The target is a bacterial resolvase/invertase-type recombinase catalytic domain-containing protein.

Target sequence: MTSYVAYARVSTAKQGRSGLGLEAQQAAIAAYVKAGDTLLAPTYVEVESGKRTDRPELANALRHAKLTGATLLVAKLDRLSRNVRFLLTLLESGVDVAFCDLPQVSGAMGRFMLTQMAAVAELEAGLISERTKAALAAAKERGAVLGGFRGVKVDPAQGLAERQRRAEDFAGRVRQEVESLKAQGATSLRDIATKLNERGIKTRRGGEWSAVQVSRVMAE

Starting minibinder sequence: MSTEESAKVRSVEYLRVAAEQLRATRDPAERRRIAEESIDKQAAAFREVQALHPETPPEAPATVRRVLSEMYSDGLAFLARQDAQ

Folding the sequences together gives this model.
């Protein structure tokens, strides 16, 4: 069973022409998610204006995927395959990625293809960059930590420090998500807890959020 | 280093070597040959990792090869434009 967080793009904020393109992407997302898998709400939609280079909705989608262990499902890779910044953002995130228009690759194979794509895309910049090597090295370190006990004995002190780092990373991501919900109009701790639960975000122990738990994570 | 992580590192190194070789020549035929060799090495590295992930559809290597070929074509066109300047 795989959980997905979907990411889509529209070319303008203005009108129904962008909505028609969004409808096709939403259909592709729906067709990709098979019975037994879960599509987490919401679908993140980036508004591309041609002049803007940042992707705040991608950052939101990646944070949501990290908080849930979900795979990021990109509705349409298309010209993003030539966007070095986009490819490096995905690679550096450590989130598994799938593409509706490349259904043959996902998970670890999708991340490997991203590594290959990012390196080729930097050919246009005139060099294969140390950033591509660093992103691969960072993914390697996360892979060793995440999968990391194949015959390797863990020093208890190292294991404790790693658990603490992951706990702090998780809390920081939850706080960012809470701030995002407040910016979207959430007004009470109870409302925030409800929205976290609706998004499939679990507490560190795997349970449902309550107002008390939201209060505690924000006070840290 | 795992087989999977070794293949990722080699894949990046294959691209570094290809980029250096592509800049050392302006001959379009030689550039196409360099790109094709790099794509072959990339596809081989992908298949090495795929052997560790049997859930991967058998058509995945062909898809990766097609995507990389399209991207190298764009890269070669970029280099040709740079040469004209």
């Amino acid at each position: 069973m795989t959980s997905y967080v979907a990411y889509a793009r529209v070319s303008t904020a203005k009108q129904g022409r962008s909505g028609l393109g969004l409808e096709a992407q939403q259909a592709a997302i729906a067709a990709y998610v098979k019975a037994g898998d879960t599509l987490l709400a919401p679908t993140y939609v980036e508004v591309e204006s041609g002049k803007r280079t940042d992707r705040p909705e991608l950052a939101n989608a990646l944070r949501h995927a990290k908080l849930t262990g979900a795979t990021l499902l990109v509705a349409k890779l298309d010209r993003l395959s030539r966007n070095v910044r986009f490819l490096l953002t995905l690679l550096e995130s450590g989130v598994d990625v799938a593409f509706c228009d490349l259904p043959q690759v996902s998970g670890a194979m999708g991340r490997f293809m991203l590594t290959q794509m990012a390196a080729v895309a930097e050919l246009e910049a005139g060099l294969i960059s140390e950033r591509t090597k660093a992103a691969l090295a960072a993914a390697k370190e996360r892979g060793a930590v995440l999968g990391g006990f194949r015959g390797v004995k863990v020093d208890p002190a190292q294991g404790l420090a790693e658990r603490q780092r992951r706990a702090e990373d998780f809390a920081g991501r939850v706080r960012q998500e809470v701030e995002s919900l407040k910016a979207q109009g959430a007004t009470s701790l109870r409302d925030i807890a409800t929205k976290l639960n609706e998004r499939g975000i679990k507490t560190r122990r795997g349970g449902e959020w309550s107002a008390v738990q939201v209060s505690r994570v924000m006070a840290e | 280093m795992s087989t999977e992580e070794s293949a990722k590192v080699r894949s990046v190194e294959y691209l570094r070597v290809a980029a250096e070789q592509l800049r050392a020549t302006r001959d379009p035929a030689e550039r196409r040959r360099i790109a094709e060799e790099s794509i072959d090495k990339q596809a081989a590295a992908f298949r090495e990792v795929q052997a560790l992930h049997p859930e991967t559809p058998p058509e995945a290597p062909a898809t990766v090869r097609r995507v990389l070929s399209e991207m190298y074509s764009d890269g070669l066109a970029f280099l040709a434009r740079q040469d004209a300047q």

Binding has not been measured, and all structures and outcomes described here are computational predictions.

The first variant carries T63Q, and its predicted binding worsens. In the parent sequence, Thr63 on binder helix 3 rests against Gln104 in a target loop. A longer, more flexible glutamine may fit this spot less well, but the variant cannot be placed reliably on the target, so its contacts are unknown.

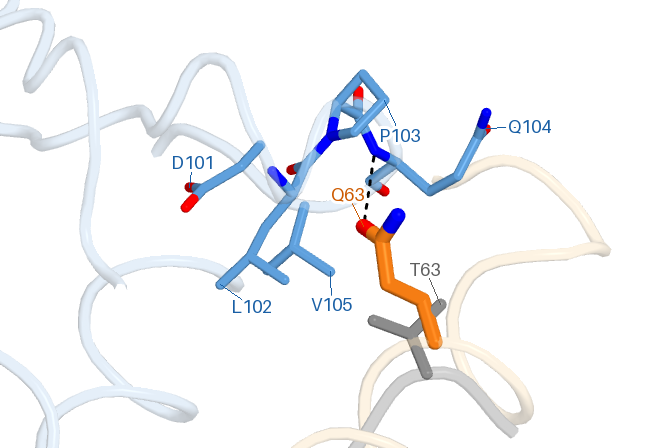
T63Q beside target Leu102, Gln104 and Val105, with the old side chain in gray, the new one in orange and target residues in blue. Here and below, any dashes link polar atoms that lie close in one sampled model; the text follows the consensus of the predictions, so the two can differ.

After V64M and F78Y, both on helix 3, the binder is predicted to hold the target more loosely than the parent sequence does. Val64 originally touches target Met113, and Phe78 lies against target Glu124. Both mutations add bulk, but no dependable arrangement emerges and their effects cannot be separated.

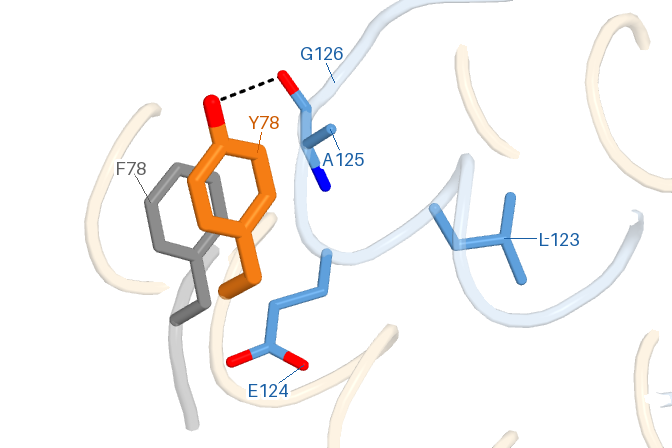
F78Y near target Leu123 and Glu124.

Together, S11N and A60L are expected to weaken binding greatly. Ser11 on helix 1 contacts target Phe112 and hydrogen-bonds to target Gln116, while Ala60 on helix 3 meets target Gln104. Larger side chains could crowd either site, although the modelled complex is too uncertain to show this.

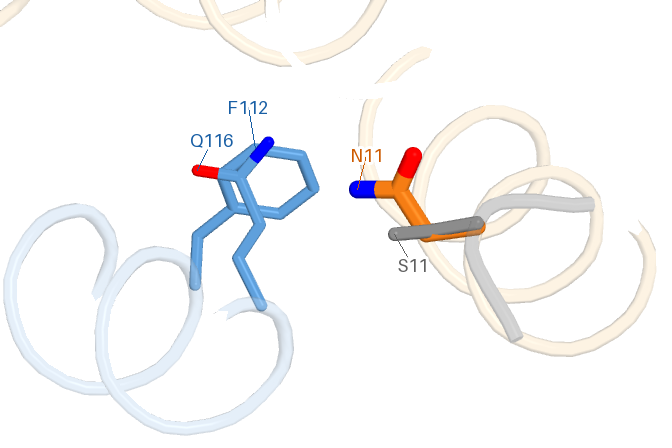
S11N with target Phe112 and Gln116.

For V64I, computed binding is essentially unaltered. Isoleucine preserves valine's contact with target Met113 and also reaches target Val105. Elsewhere, binder Ser11 loses its hydrogen bond to target Gln116, and binder Leu15 no longer touches that residue. The site appears to tolerate a slightly larger branched side chain without benefit, and the parent sequence is retained.

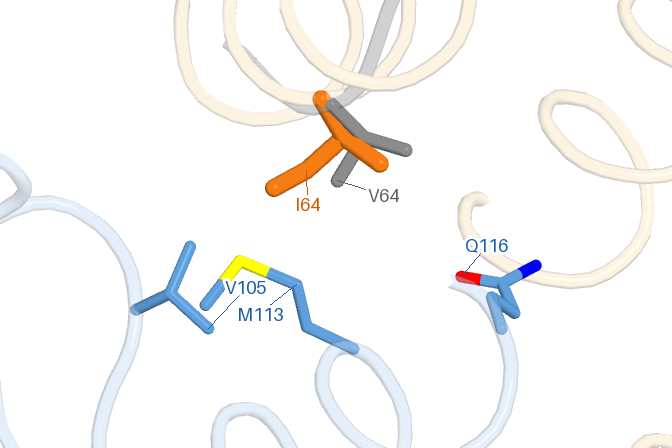
V64I among target Val105, Met113 and Gln116.

Relative to the parent sequence, T56F with M71F is likely to be highly detrimental to binding. Thr56, in the binder loop before helix 3, contacts target Met109, and Met71 on that helix lies against target Met117, Val120 and Ala121. A rigid ring may not fit where a small threonine or pliable methionine does, but the variant has no trustworthy placement and neither mutation can be blamed alone.

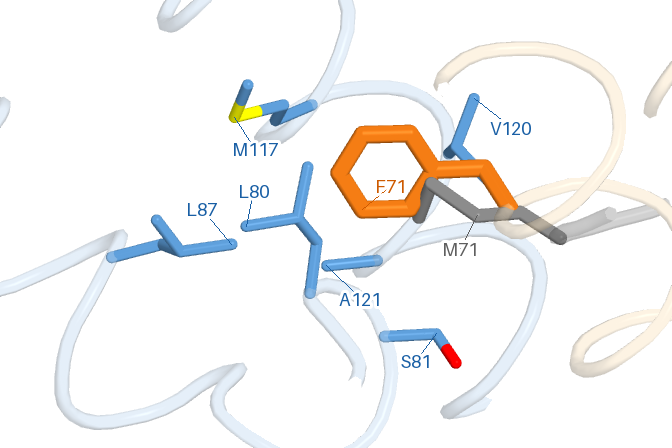
M71F and its target surroundings, including Met117, Val120 and Ala121.

With D74F on helix 3, predicted binding improves. Asp74 forms a salt bridge with target Arg82 but also sits near the negative charge of target Glu124. Phenylalanine lies against Arg82 instead, suggesting that nonpolar contact and relief from repulsion outweigh the lost salt bridge. The binder also shifts: its Leu22 moves from target Leu123 to Leu127, and its Thr63 and Leu68 reach target Val105 and Met117, respectively. Binder Leu15 and Phe78 lose their respective contacts with target Gln116 and Glu124. D74F enters the parent sequence.

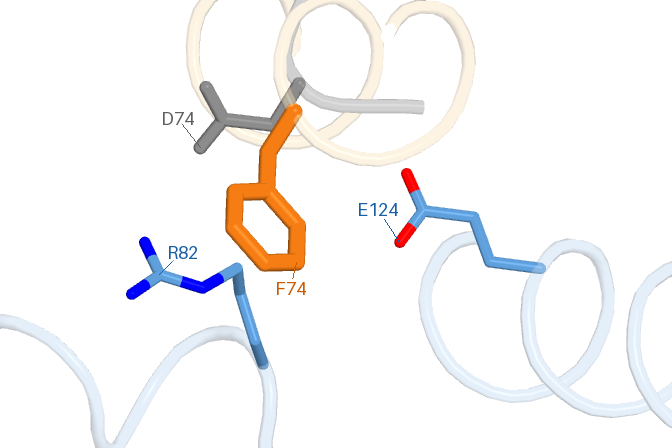
D74F with target Arg82 and Glu124.

After F46Y on helix 2, the modelled binder grips the target less tightly than the new parent sequence does. Phe46 sits among target Val105, Met109, Phe112 and Met113, whereas tyrosine keeps only Met109 and Phe112. The added hydroxyl is probably ill suited to such nonpolar surroundings. Binder Phe74 gains contact with target Glu124, but binder Leu22, Val67 and Phe78 part from target Leu127, Met117 and Ile128, respectively.

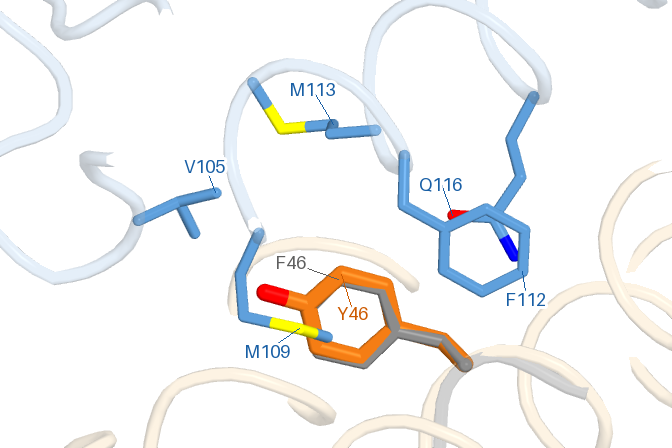
F46Y among target Val105, Met109, Phe112 and Met113, with the parent binder overlaid on the variant's pose.

The helix 1 pair L15Y and A19L is expected to reduce binding sharply. In the parent sequence, Leu15 contacts target Ala119 and Ala19 contacts target Leu123. Enlarging both may keep the facing helices from approaching closely, though the variant's position is unresolved and either mutation could be responsible.

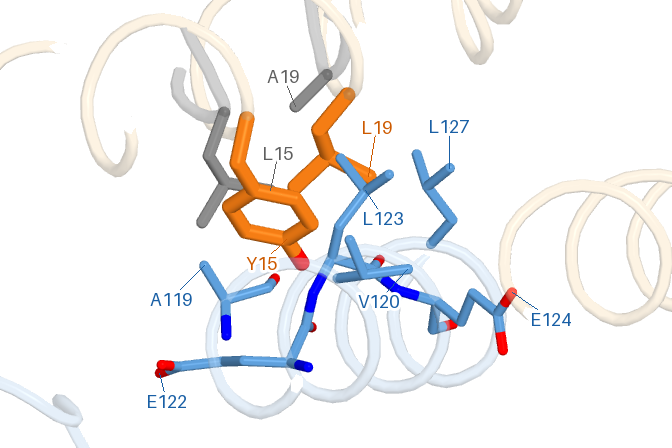
L15Y and A19L near target Ala119 and Leu123, with the variant overlaid on the parent's pose.

Computed binding for A60L with Y72N is much weaker. On helix 3, Ala60 adjoins target Gln104 and Tyr72 covers target Val120 and Leu123, but no reliable contacts can be assigned to their replacements. A short, polar asparagine would plausibly cover that hydrophobic surface poorly. A60L has now appeared in two strongly unfavorable pairs, which casts suspicion on it without isolating its effect.

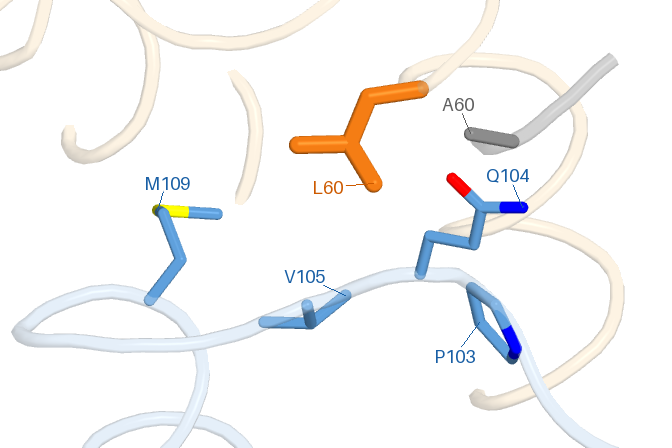
A60L beside target Pro103, Gln104, Val105 and Met109.

G75I and Q82M, both on helix 3, are together likely to be highly beneficial for binding. Gly75 only grazes target Glu124, while isoleucine settles against both Leu123 and Glu124. Gln82 makes glancing contact with target Ile128, Arg131 and Thr132, while methionine lies against Arg131. Binder Phe78 also gains target Arg131, although binder Leu22 loses target Leu127. Filling the space beside glycine, steadying the helix and covering the arginine's hydrocarbon stem could all contribute. Their shares are unknown, and both mutations join the parent sequence.

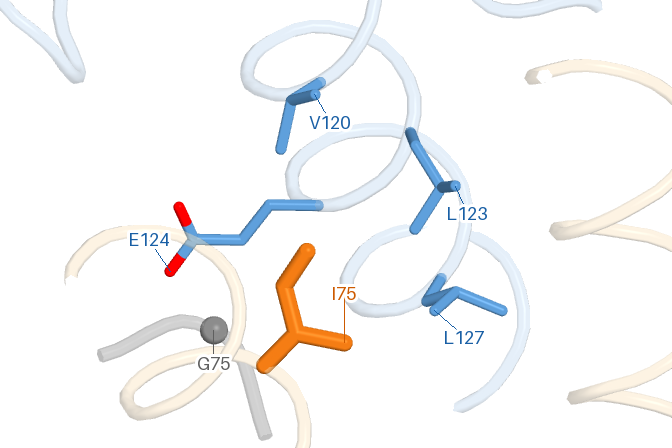
G75I facing target Val120, Leu123, Glu124 and Leu127.

With V64Y on helix 3, predicted binding worsens markedly. Tyrosine keeps valine's contact with target Met113 and adds Phe112 and Gln116. However, binder Gln42 loses its backbone and side-chain hydrogen bonds to target Gln116, and binder Phe46 leaves target Val105. The large ring seems to gain its contacts by disturbing those of its neighbors, so touching more of the target need not help.

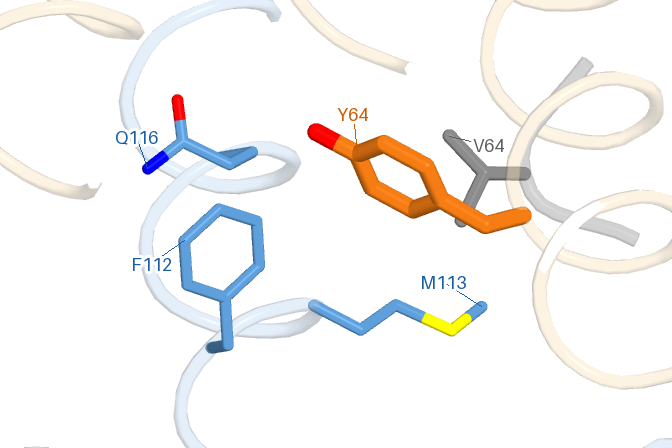
V64Y with target Phe112, Met113 and Gln116.

After I75V, the binder is predicted to hold on about as tightly as the parent sequence does. Valine touches target Leu123 and Glu124 just as isoleucine does, suggesting that the smaller branched side chain is enough at this helix 3 position. Ile75 is retained.

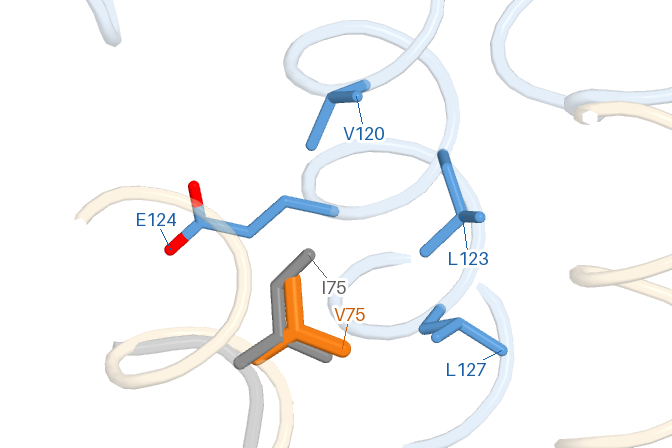
I75V facing target Val120, Leu123, Glu124 and Leu127.

L15V on helix 1 is expected to improve binding. Leu15 in the current parent sequence contacts target Ala119 and Val120, and valine, though shorter, keeps both and adds Leu123. Binder Ser11 gains a hydrogen bond to target Gln116, while binder Gln42 loses its side-chain bond to that residue and binder Val67 leaves target Met113. A compact side chain may let helix 1 seat more comfortably against the target helix. L15V is carried forward.

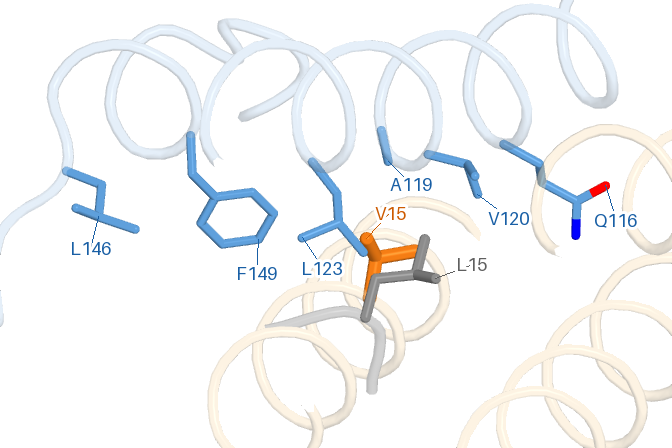
L15V near target Gln116, Ala119, Val120 and Leu123.

For Q50A on helix 2, computed binding is about the same. Glutamine and alanine each only brush target Met109, so the amide appears to contribute little to the interface. The parent sequence keeps Gln50.

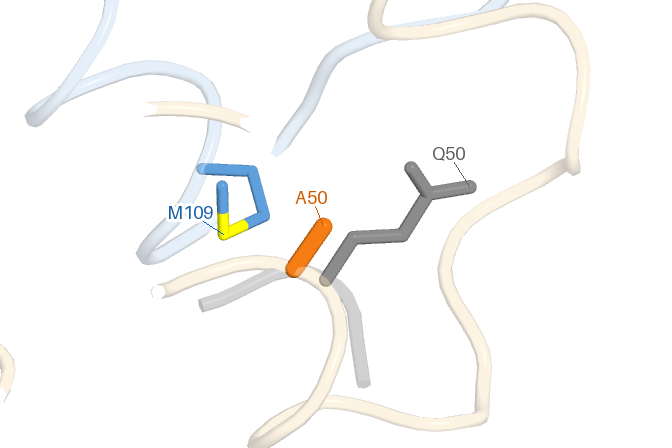
Q50A beside target Met109.

Compared with the parent sequence, P61A is likely to be very harmful to binding. Neither proline nor alanine at this position early in helix 3 makes a lasting target contact, so direct contacts do not explain the result. The binder nevertheless shifts, losing the backbone hydrogen bond from its Gln42 to target Gln116 and the contacts of its Ala7 and Arg23 with target Phe112 and Leu127, respectively. It gains contacts with target Ala108 and Val105, but its Lys8 approaches the like charge of target Arg111. Proline's rigid backbone may help set the orientation of helix 3.

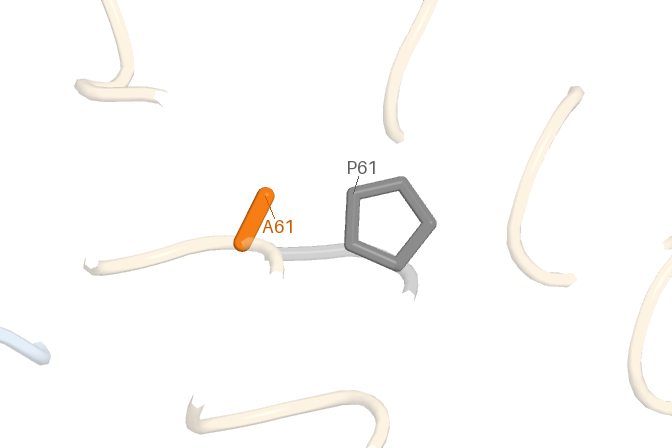
P61A, with the parent binder overlaid on the variant's pose and no target residue near enough to draw.

The highest-ranked variant combines L15V, D74F, G75I and Q82M. Its interface is modelled with confidence, and its predicted binding is far better than that of the starting sequence.

Final sequence: MSTEESAKVRSVEYVRVAAEQLRATRDPAERRRIAEESIDKQAAAFREVQALHPETPPEAPATVRRVLSEMYSFILAFLARMDAQ

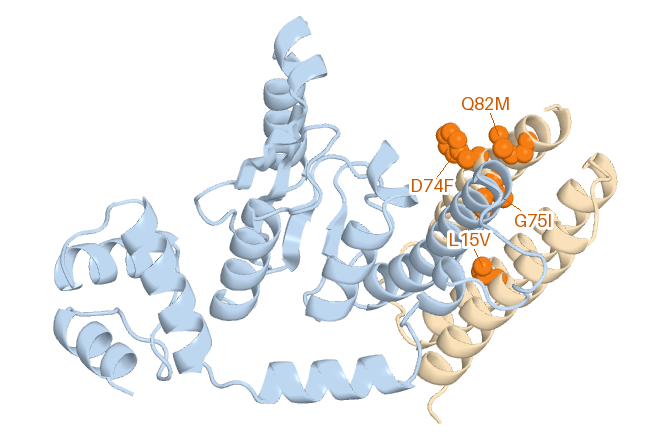
The final complex, with the target in pale blue, the binder in pale orange and the side chains of L15V, D74F, G75I and Q82M as orange spheres.

The predictions favor a binder that covers the target's largely hydrophobic helical surface, from Met109 to Ile128, with nonpolar side chains of closely matched size. At one end, binder Phe46 meets target Val105, Met109 and Phe112 and is preferred to tyrosine, while position 64 suits valine or isoleucine against target Met113. In the middle, binder Val15 is preferred to leucine, and binder Met71 and Tyr72 cover the surface around target Val120. Target Gln116 provides a polar anchor for binder Ser11 and the backbone of binder Gln42.

Further along binder helix 3, the predictions favor phenylalanine over aspartate at position 74, beside target Arg82 and Glu124. They also favor isoleucine or valine at position 75, against target Leu123 and Glu124, in combination with methionine at position 82 against target Arg131. They argue against a bulky ring at binder position 64 and for keeping binder Pro61, despite its lack of steady contact. Glutamine at binder position 63 is also disfavored, whereas the case against enlarging positions 11, 15, 19, 56 and 60, or replacing Met71, Tyr72 and Phe78, rests only on paired mutations and is more tentative.